An antibody approaching this site on a GAF domain-containing protein from Pelagicoccus faces a mixed chemical problem. The surface is built largely from loops, where acidic side chains and exposed backbone lie beside prolines, leucines and tryptophans. A binder has to cover the greasy parts without leaving the polar groups buried and unpaired.

The target sequence: MNENYLPTDSSVLNDPKRLEAIANLGLFSEEVRKSLDGITERAAVRFNLPVSLVTAVLHDTQFFVSSYGLEAGWLADARGTPIEWSFCRFAVEERREFVVGVPGAEERVRGNPLVTEGLIGCYAGVPLISTSGNALGTLCVIGPKVRVFAEDEIQELKRLGEMAVREIERLAQLGN

The starting Fv: VH: EVQLVESGGGLVQPGGSLRLSCAASGFTSFLNAFHWVRQAPGKGLEWVAAISVYSGSTYYADSVKGRFTISADTSKNTAYLQMNSLRAEDTAVYYCSRYDYAEGTAVWGQGTLVTVSS VL: DIQMTQSPSSLSASVGDRVTITCRASQDIRRSLAWYQQKPGKAPKLLIYSASRLASGVPSRFSGSRSGTDFTLTISSLQPEDFATYYCQQSNSYPYTFGQGTKVEIK

A model of the two together, with the target as the first chain:
């Protein structure tokens, strides 16, 4: 019945104010990527997981603003995915962490190609909320096997997410 | 059990062609890239080519561009290296390599020898 | 292309010694650096990936570190089975490139 590809009509993802805020932050610059690479590395190391991303979540795609571990793993040349494959969209839509220790048990993602192809066996993501209140995307960590995420780990991921937002906004001000 | 098996090596004259195969089995992630790496006798490792199964994109070392073509058949979980216009300096053991994401390590075949000689 | 300059090209050491091999990238490669061990007649074996992450089944005497574009493989206490040639490889951008190798001989 349902396909992973089903079109998305999320009012949050399609919000023009949110999309404009994302466009104005200059997220695709090399300077932003380099600034965020330290944060994705810290997240991956803290969780002892192979992958961490900062994503920008648009209405039809998600982009990898910073990545750690993709070149050694599953999407060596990826710049993003279609929105239908995004776990991060749920953190953005709900404006809270999205934590999936067992993707096969989570109805919204169990049919996702990244799960069925063995690329996401666990996921934790926190939304990146700008000072103007827009959810831009996530900081997340990903691994190939099921996992329990402890509360202190999630709180640290939230702190790292706040650092990422500060860096993004600092660099956007300097470019003005 | 995760395994890579290369085949198709042999003796060929300069200007000739060969096609190498790399058959993969036991991987739980099927989107990882295939890589070809070669080693000339007594020399170091040289990366040759890769194909991203995710995007279908192909990449080549400058030394082989225009002469070698990498491809993959996802239904057979197999990558191929078509080698044309072979030169003596292409003589090497050719390895196929792929990352095993689930186990956090790289898998290599045992290699197949290509000898380009008159 | 990103050049990987590895040093030394060879070394001799005794069992129990601390051994350090370095690799310098010609430009920023983030942490996309692997270390491989190769014994004569065998395929390379992954030791370290992402600059410092130990591959499955690799003894803890092996470690990797990064300082900018300088990368280090350390063997804390050399064992007889560590006689091999060691290669670094960058995977930050295509074409991927290897260092020229370091041959480690056990005295």

HC and LC mark the antibody's heavy and light chains, numbered sequentially along each chain rather than by an antibody scheme. Residues without either prefix belong to the target. All structures and effects on binding described here were computed, and none was measured.

In the starting model, HC Tyr101 lay against Pro50, Trp74, Leu119, Gly143 and Pro144, while HC Tyr54 covered Leu75 and Trp85. HC Ser52, Ser55 and Tyr59 hydrogen bonded to Asp77, and LC arginines reached toward Glu41 and the Leu49 backbone. Each variant was built on the running best and compared with it.

The first variant combined HC Leu31 to Pro, HC Tyr54 to Phe and LC Tyr49 to Ser, and it ranked far lower. No reliable binding mode emerged. HC Leu31 had packed against Glu117 and Leu119, HC Tyr54 had hydrogen bonded to the Gly80 backbone, and LC Tyr49 had only grazed Ala72. Proline restricts the backbone and phenylalanine lacks the hydroxyl, but no single substitution could be blamed.

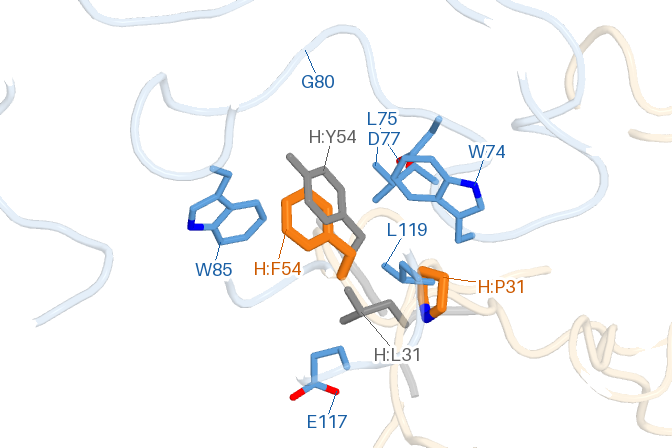
HC Tyr54 to Phe and HC Leu31 to Pro, overlaid on the earlier pose near Leu75, Gly80, Trp85, Glu117 and Leu119, with old side chains gray, new ones orange and target residues blue. The close-ups each come from a single predicted structure, whose polar contacts are dashed; only those that persist from model to model count as bonds in the text.

LC Arg31 to His ranked higher and became the running best. The arginine had packed on Tyr68 and formed a salt bridge with Glu41. Histidine gave up that bridge but stayed on Tyr68, adding hydrogen bonds to Glu71 and the Gly69 backbone. A compact ring able to donate and accept hydrogen bonds apparently suited this loop better than a long, flexible cation.

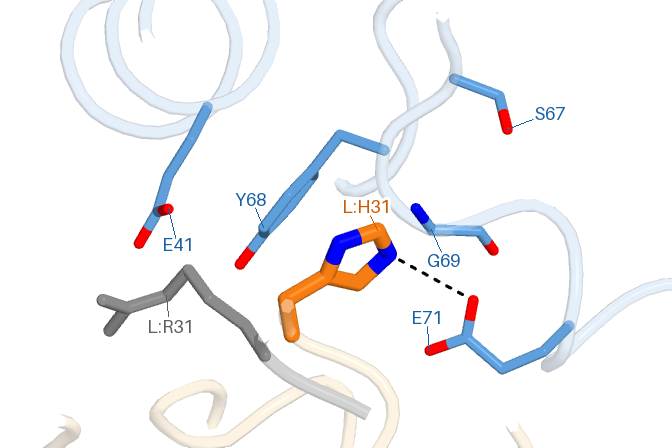
LC Arg31 to His, with Glu41, Tyr68, Gly69 and Glu71.

Next came HC Ser29 to Ala, HC Leu31 to Arg and LC Arg53 to Glu, which together ranked much lower. The model could no longer place the antibody with confidence. Both HC residues had rested on Glu117, with the leucine also touching Trp74, while LC Arg53 had hydrogen bonded to Asn48 and packed on Pro50. Either charge change could plausibly have done the damage.

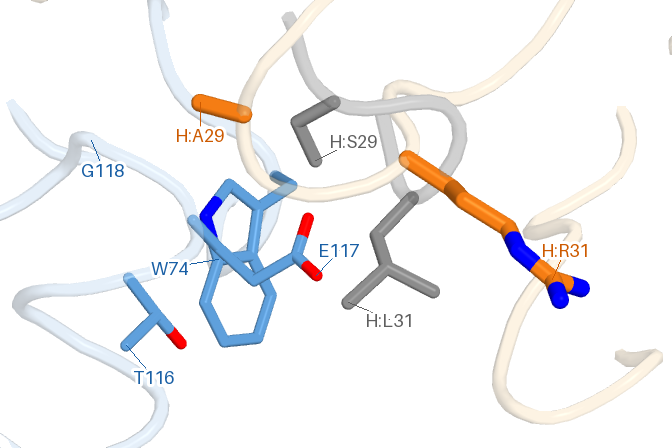
HC Leu31 to Arg and HC Ser29 to Ala, overlaid on the earlier pose beside Trp74 and Glu117.

Pairing HC Leu31 to Ile with LC Arg53 to Phe also ranked far lower, again without a dependable pose. Isoleucine moved the branch point next to the backbone, and phenylalanine could not reproduce the arginine's hydrogen bond to Asn48. This variant could not separate the two effects.

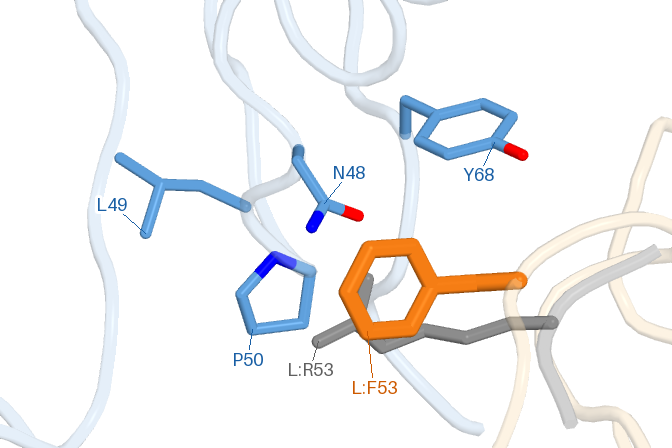
LC Arg53 to Phe, with Asn48, Leu49, Pro50 and Tyr68.

LC Arg53 to Asp, made alone, dropped far down the ranking. It too left the pose uncertain, so changing this position was enough to unsettle the modelled complex. Aspartate is short, negative and unable to donate hydrogen bonds, which probably made it a poor stand-in beside Asn48 and Pro50.

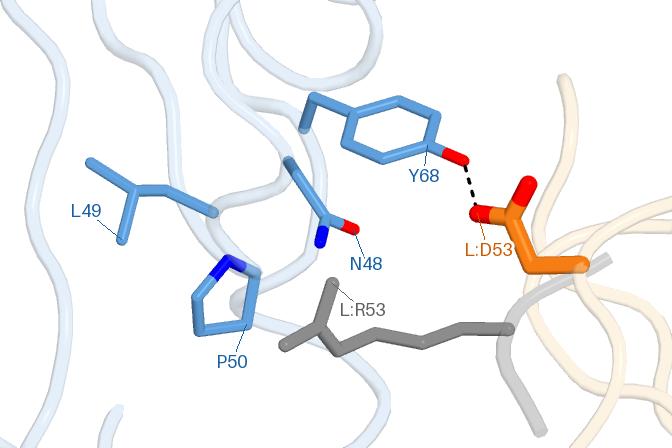
LC Arg53 to Asp, shown beside Asn48, Leu49 and Pro50.

With HC Tyr59 to His, the rank was essentially unchanged, and the tyrosine stayed. Histidine only brushed Asp77, and the hydrogen bonds from HC Ser52 and Ser55 to that residue disappeared along with the tyrosine's. Gains elsewhere, including a bond from the HC Phe30 backbone to Glu117, may have compensated. Alternatively, the Asp77 network contributed less than its appearance suggested.

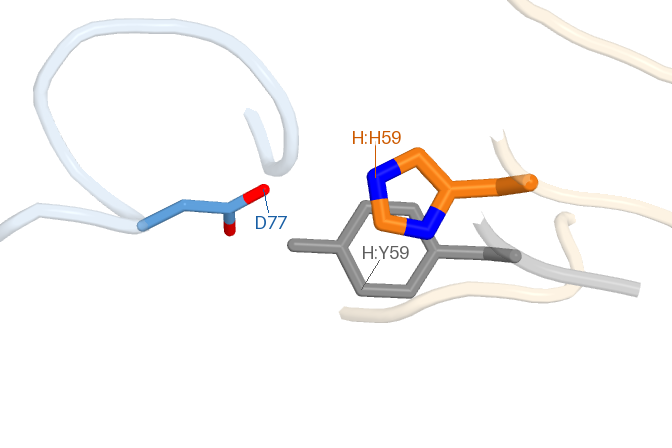
HC Tyr59 to His, next to Asp77.

The variant carrying HC Thr28 to Leu and LC Arg30 to Tyr ranked far lower and yielded no trustworthy pose. HC Thr28 had been marginal to the interface, near Glu117. LC Arg30 had sat close to the like charge of Arg33, but it had also hydrogen bonded to the Ser67 backbone. Removing an apparent repulsion may therefore have cost a useful bond, although the HC substitution could have contributed.

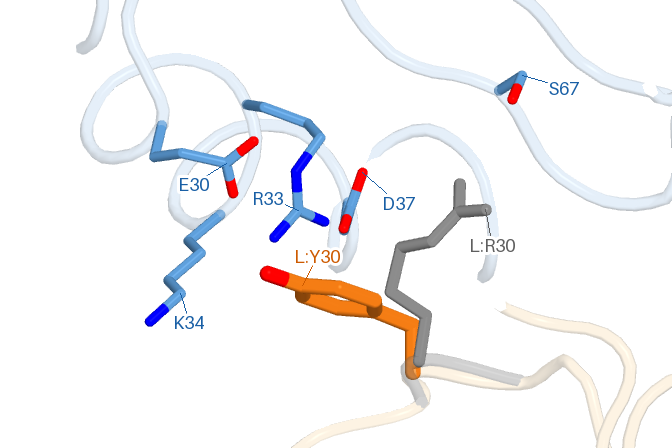
LC Arg30 to Tyr, overlaid on the earlier pose among Arg33, Asp37 and Ser67.

HC Tyr99 to Trp moved the design up the ranking and was carried forward. The local contacts did not explain why: tyrosine had packed on Ala72, whereas tryptophan made only glancing contact with Glu71. Elsewhere, HC Glu103 gained a salt bridge with Lys145, and LC Arg53 shifted from Asn48 and Pro50 to the Leu49 backbone. The larger ring may have acted indirectly, by adjusting how CDR-H3 sat.

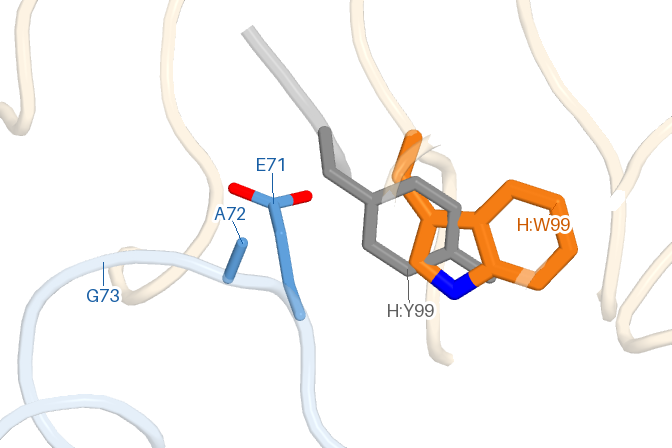
HC Tyr99 to Trp, alongside Glu71, Ala72 and Gly73.

For LC Arg53 to Val, the result was a much lower rank. The hydrogen bond to the Leu49 backbone vanished, and valine did little more than brush Tyr68. Since valine is neutral, the earlier result with aspartate was unlikely to reflect negative charge alone. Every replacement tried here lacked arginine's long reach to a hydrogen bond acceptor.

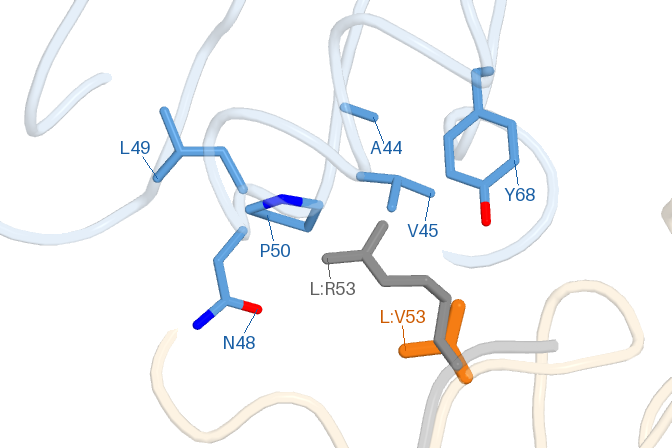
LC Arg53 to Val, with Asn48, Leu49, Pro50 and Tyr68.

HC Phe30 to Ser, HC Tyr101 to Phe and LC Ser52 to Thr jointly ranked higher, and all three entered the running best. Where HC Phe30 had hardly met Glu117, serine hydrogen bonded to it through both side chain and backbone, and HC Ser29 joined in. HC Phe101 lost the tyrosine's bond to the Leu119 backbone but added Val51 and Gly143 to its packing on Pro50, Leu119 and Pro144. LC Thr52 remained peripheral, and the HC Glu103 salt bridge lapsed. Both HC changes made chemical sense, but neither was tested alone.

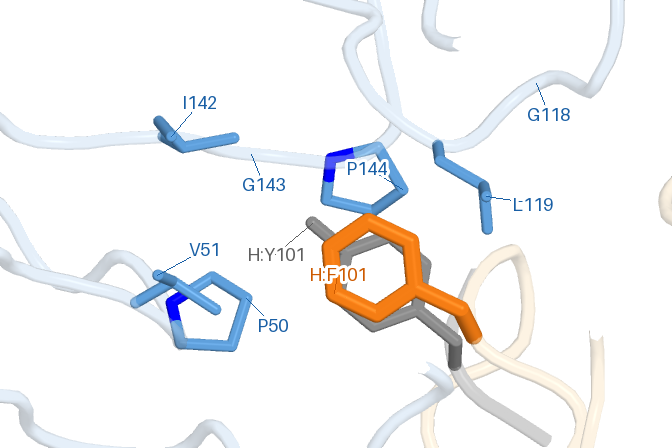
HC Tyr101 to Phe, among Pro50, Val51, Leu119, Gly143 and Pro144.

HC Phe101 to Leu ranked far lower. Leucine held on to Leu119 and Pro144 but no longer reached Pro50, Val51 or Gly143, and some of the CDR-H1 bonds to Glu117 were lost too. Hydrophobicity alone seemed insufficient, and the pocket probably needed a broad, flat ring.

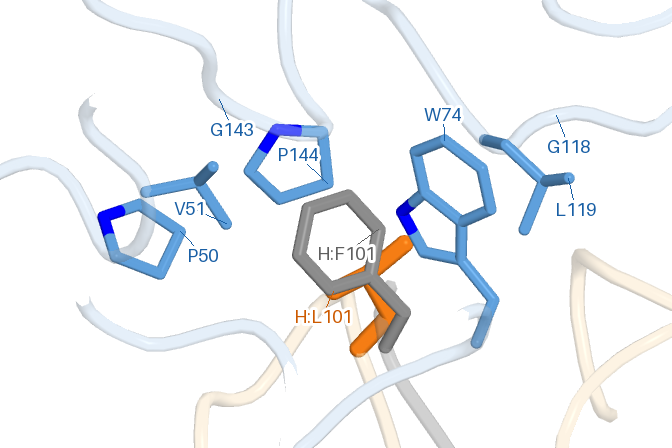
HC Phe101 to Leu, with Pro50, Val51, Leu119, Gly143 and Pro144.

On its own, HC Leu31 to Ile lowered the rank. Leucine had spanned Trp85, Glu117 and Leu119, whereas its isomer packed only on Leu119. With size and greasiness essentially the same, the likely cause was shape, as leucine carries its bulk farther from the backbone.

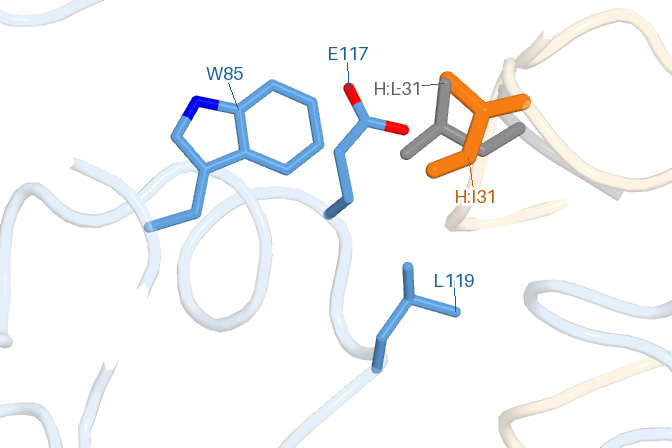
HC Leu31 to Ile, beside Trp85, Glu117 and Leu119.

A higher rank followed HC Val53 to Gly with HC Gly104 to Met, and this pair became part of the running best. Neither original residue had made steady contact with the target, nor did the new glycine. Methionine packed on Pro50 and Pro144, extending the nonpolar cover beside HC Phe101. HC Leu31 also reached Leu75, HC Asn32 bonded to the Gly73 backbone, and HC Glu103 regained Lys145. Methionine offered the more direct explanation, though glycine may have let neighboring loops settle.

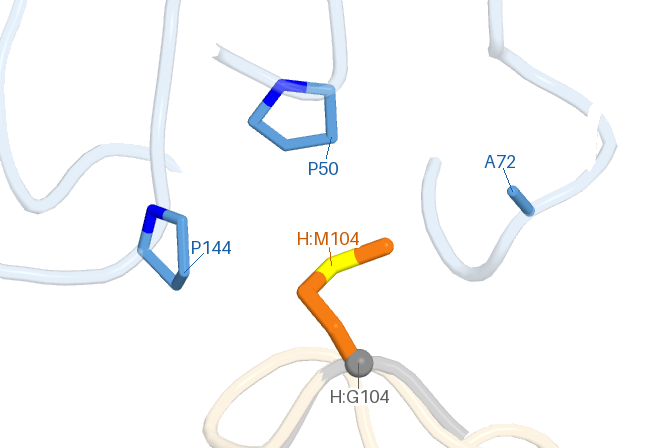
HC Gly104 to Met, with Pro50, Ala72 and Pro144.

HC Tyr54 to Arg fell far below the running best in rank. Tyrosine had covered Leu75, Ala78 and Trp85 while hydrogen bonding to the Gly80 backbone. Arginine kept only Trp85, and HC Leu31 lost its packing on Leu75 and Trp85 as well. A flexible, charged side chain evidently made a poor lid for this nonpolar patch.

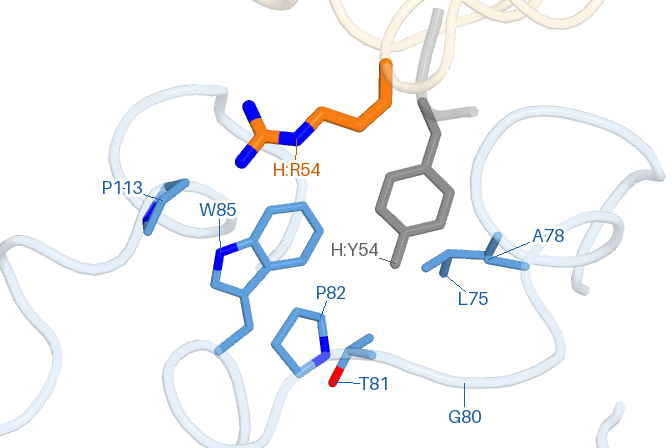
HC Tyr54 to Arg, near Leu75, Ala78, Gly80 and Trp85.

Combining HC Ser52 to Thr with HC Phe101 to His gave a far lower rank. Threonine touched Asp77 without the serine's hydrogen bond. Histidine bonded to the Leu119 backbone, as tyrosine once had, but packed only on Leu119, abandoning the rest of the pocket. HC Tyr54 also lost its bond to Gly80. The leucine result made the smaller, more polar ring the likelier culprit, although it was not isolated.

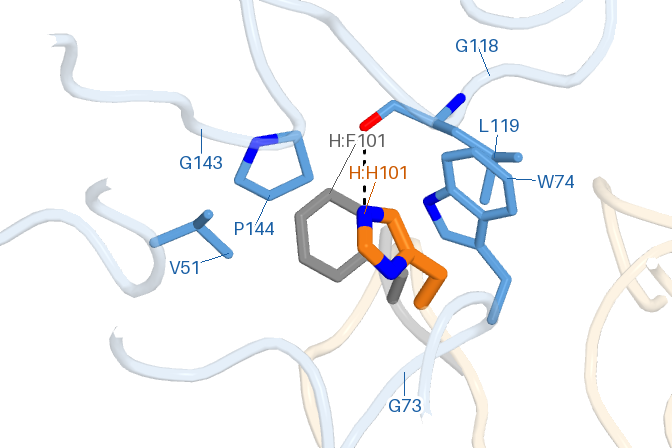
HC Phe101 to His, with Val51, Trp74, Leu119, Gly143 and Pro144.

HC Ala102 to Leu ranked lower. Alanine had sat lightly against Pro144 and Lys145, and leucine packed properly on Lys145. However, HC Asn32 and Phe101 lost contact with Gly73, and HC Leu31 left Leu75. The added bulk may have nudged the antibody away from more valuable contacts.

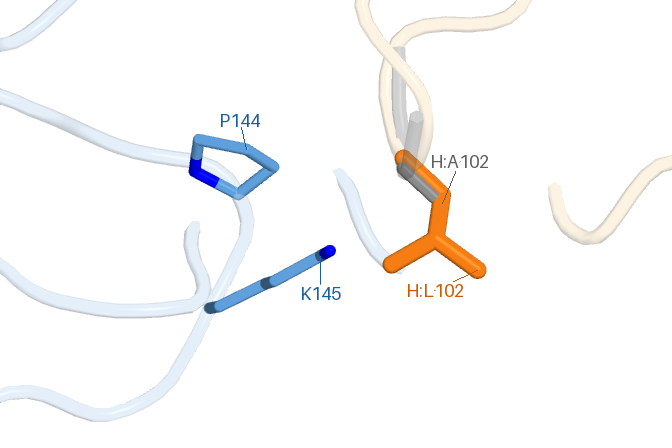
HC Ala102 to Leu, beside Pro144 and Lys145.

The best design overall was therefore the one that introduced HC Gly53 and Met104. It also carried HC Ser30, Trp99 and Phe101, plus LC His31 and Thr52. It ranked far higher than the start, with a confidently predicted interface in which HC Trp99 packed on Ala72 and Gly73 and hydrogen bonded to the Glu71 backbone.

Its sequence: VH: EVQLVESGGGLVQPGGSLRLSCAASGFTSSLNAFHWVRQAPGKGLEWVAAISGYSGSTYYADSVKGRFTISADTSKNTAYLQMNSLRAEDTAVYYCSRWDFAEMTAVWGQGTLVTVSS VL: DIQMTQSPSSLSASVGDRVTITCRASQDIRHSLAWYQQKPGKAPKLLIYSATRLASGVPSRFSGSRSGTDFTLTISSLQPEDFATYYCQQSNSYPYTFGQGTKVEIK

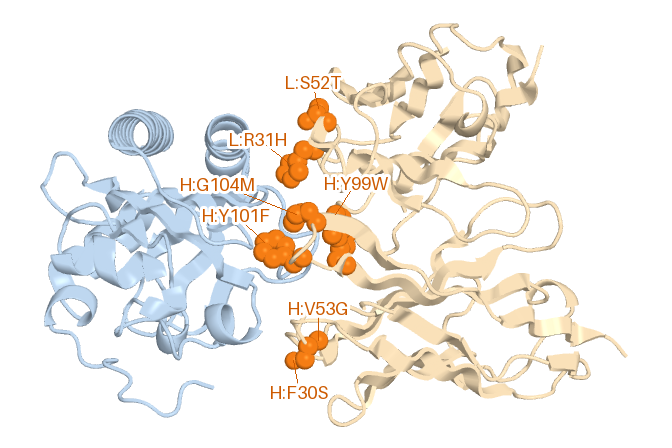
The whole final complex, with the target pale blue, the antibody pale orange and side chains that differ from the start shown as orange spheres.

For this target, the predictions favored a broad aromatic ring at HC position 101, filling the pocket around Pro50, Val51, Leu119 and Pro144. They favored HC Tyr54 and Leu31 over the Leu75 and Trp85 patch, HC Trp99 by the Glu71 to Gly73 loop, and well-placed hydrogen bond donors on the light chain: LC Arg53 toward Asn48 and Leu49, and LC His31 toward Gly69 and Glu71. HC Ser30 at Glu117 and HC Met104 over the prolines were supported only in combination with other substitutions, while the bonds to Asp77 looked more negotiable. The predictions argued against replacing LC Arg53 with acidic or nonpolar residues, shrinking the ring at HC 101, putting arginine at HC 54 or isoleucine at HC 31, and adding bulk at HC 102.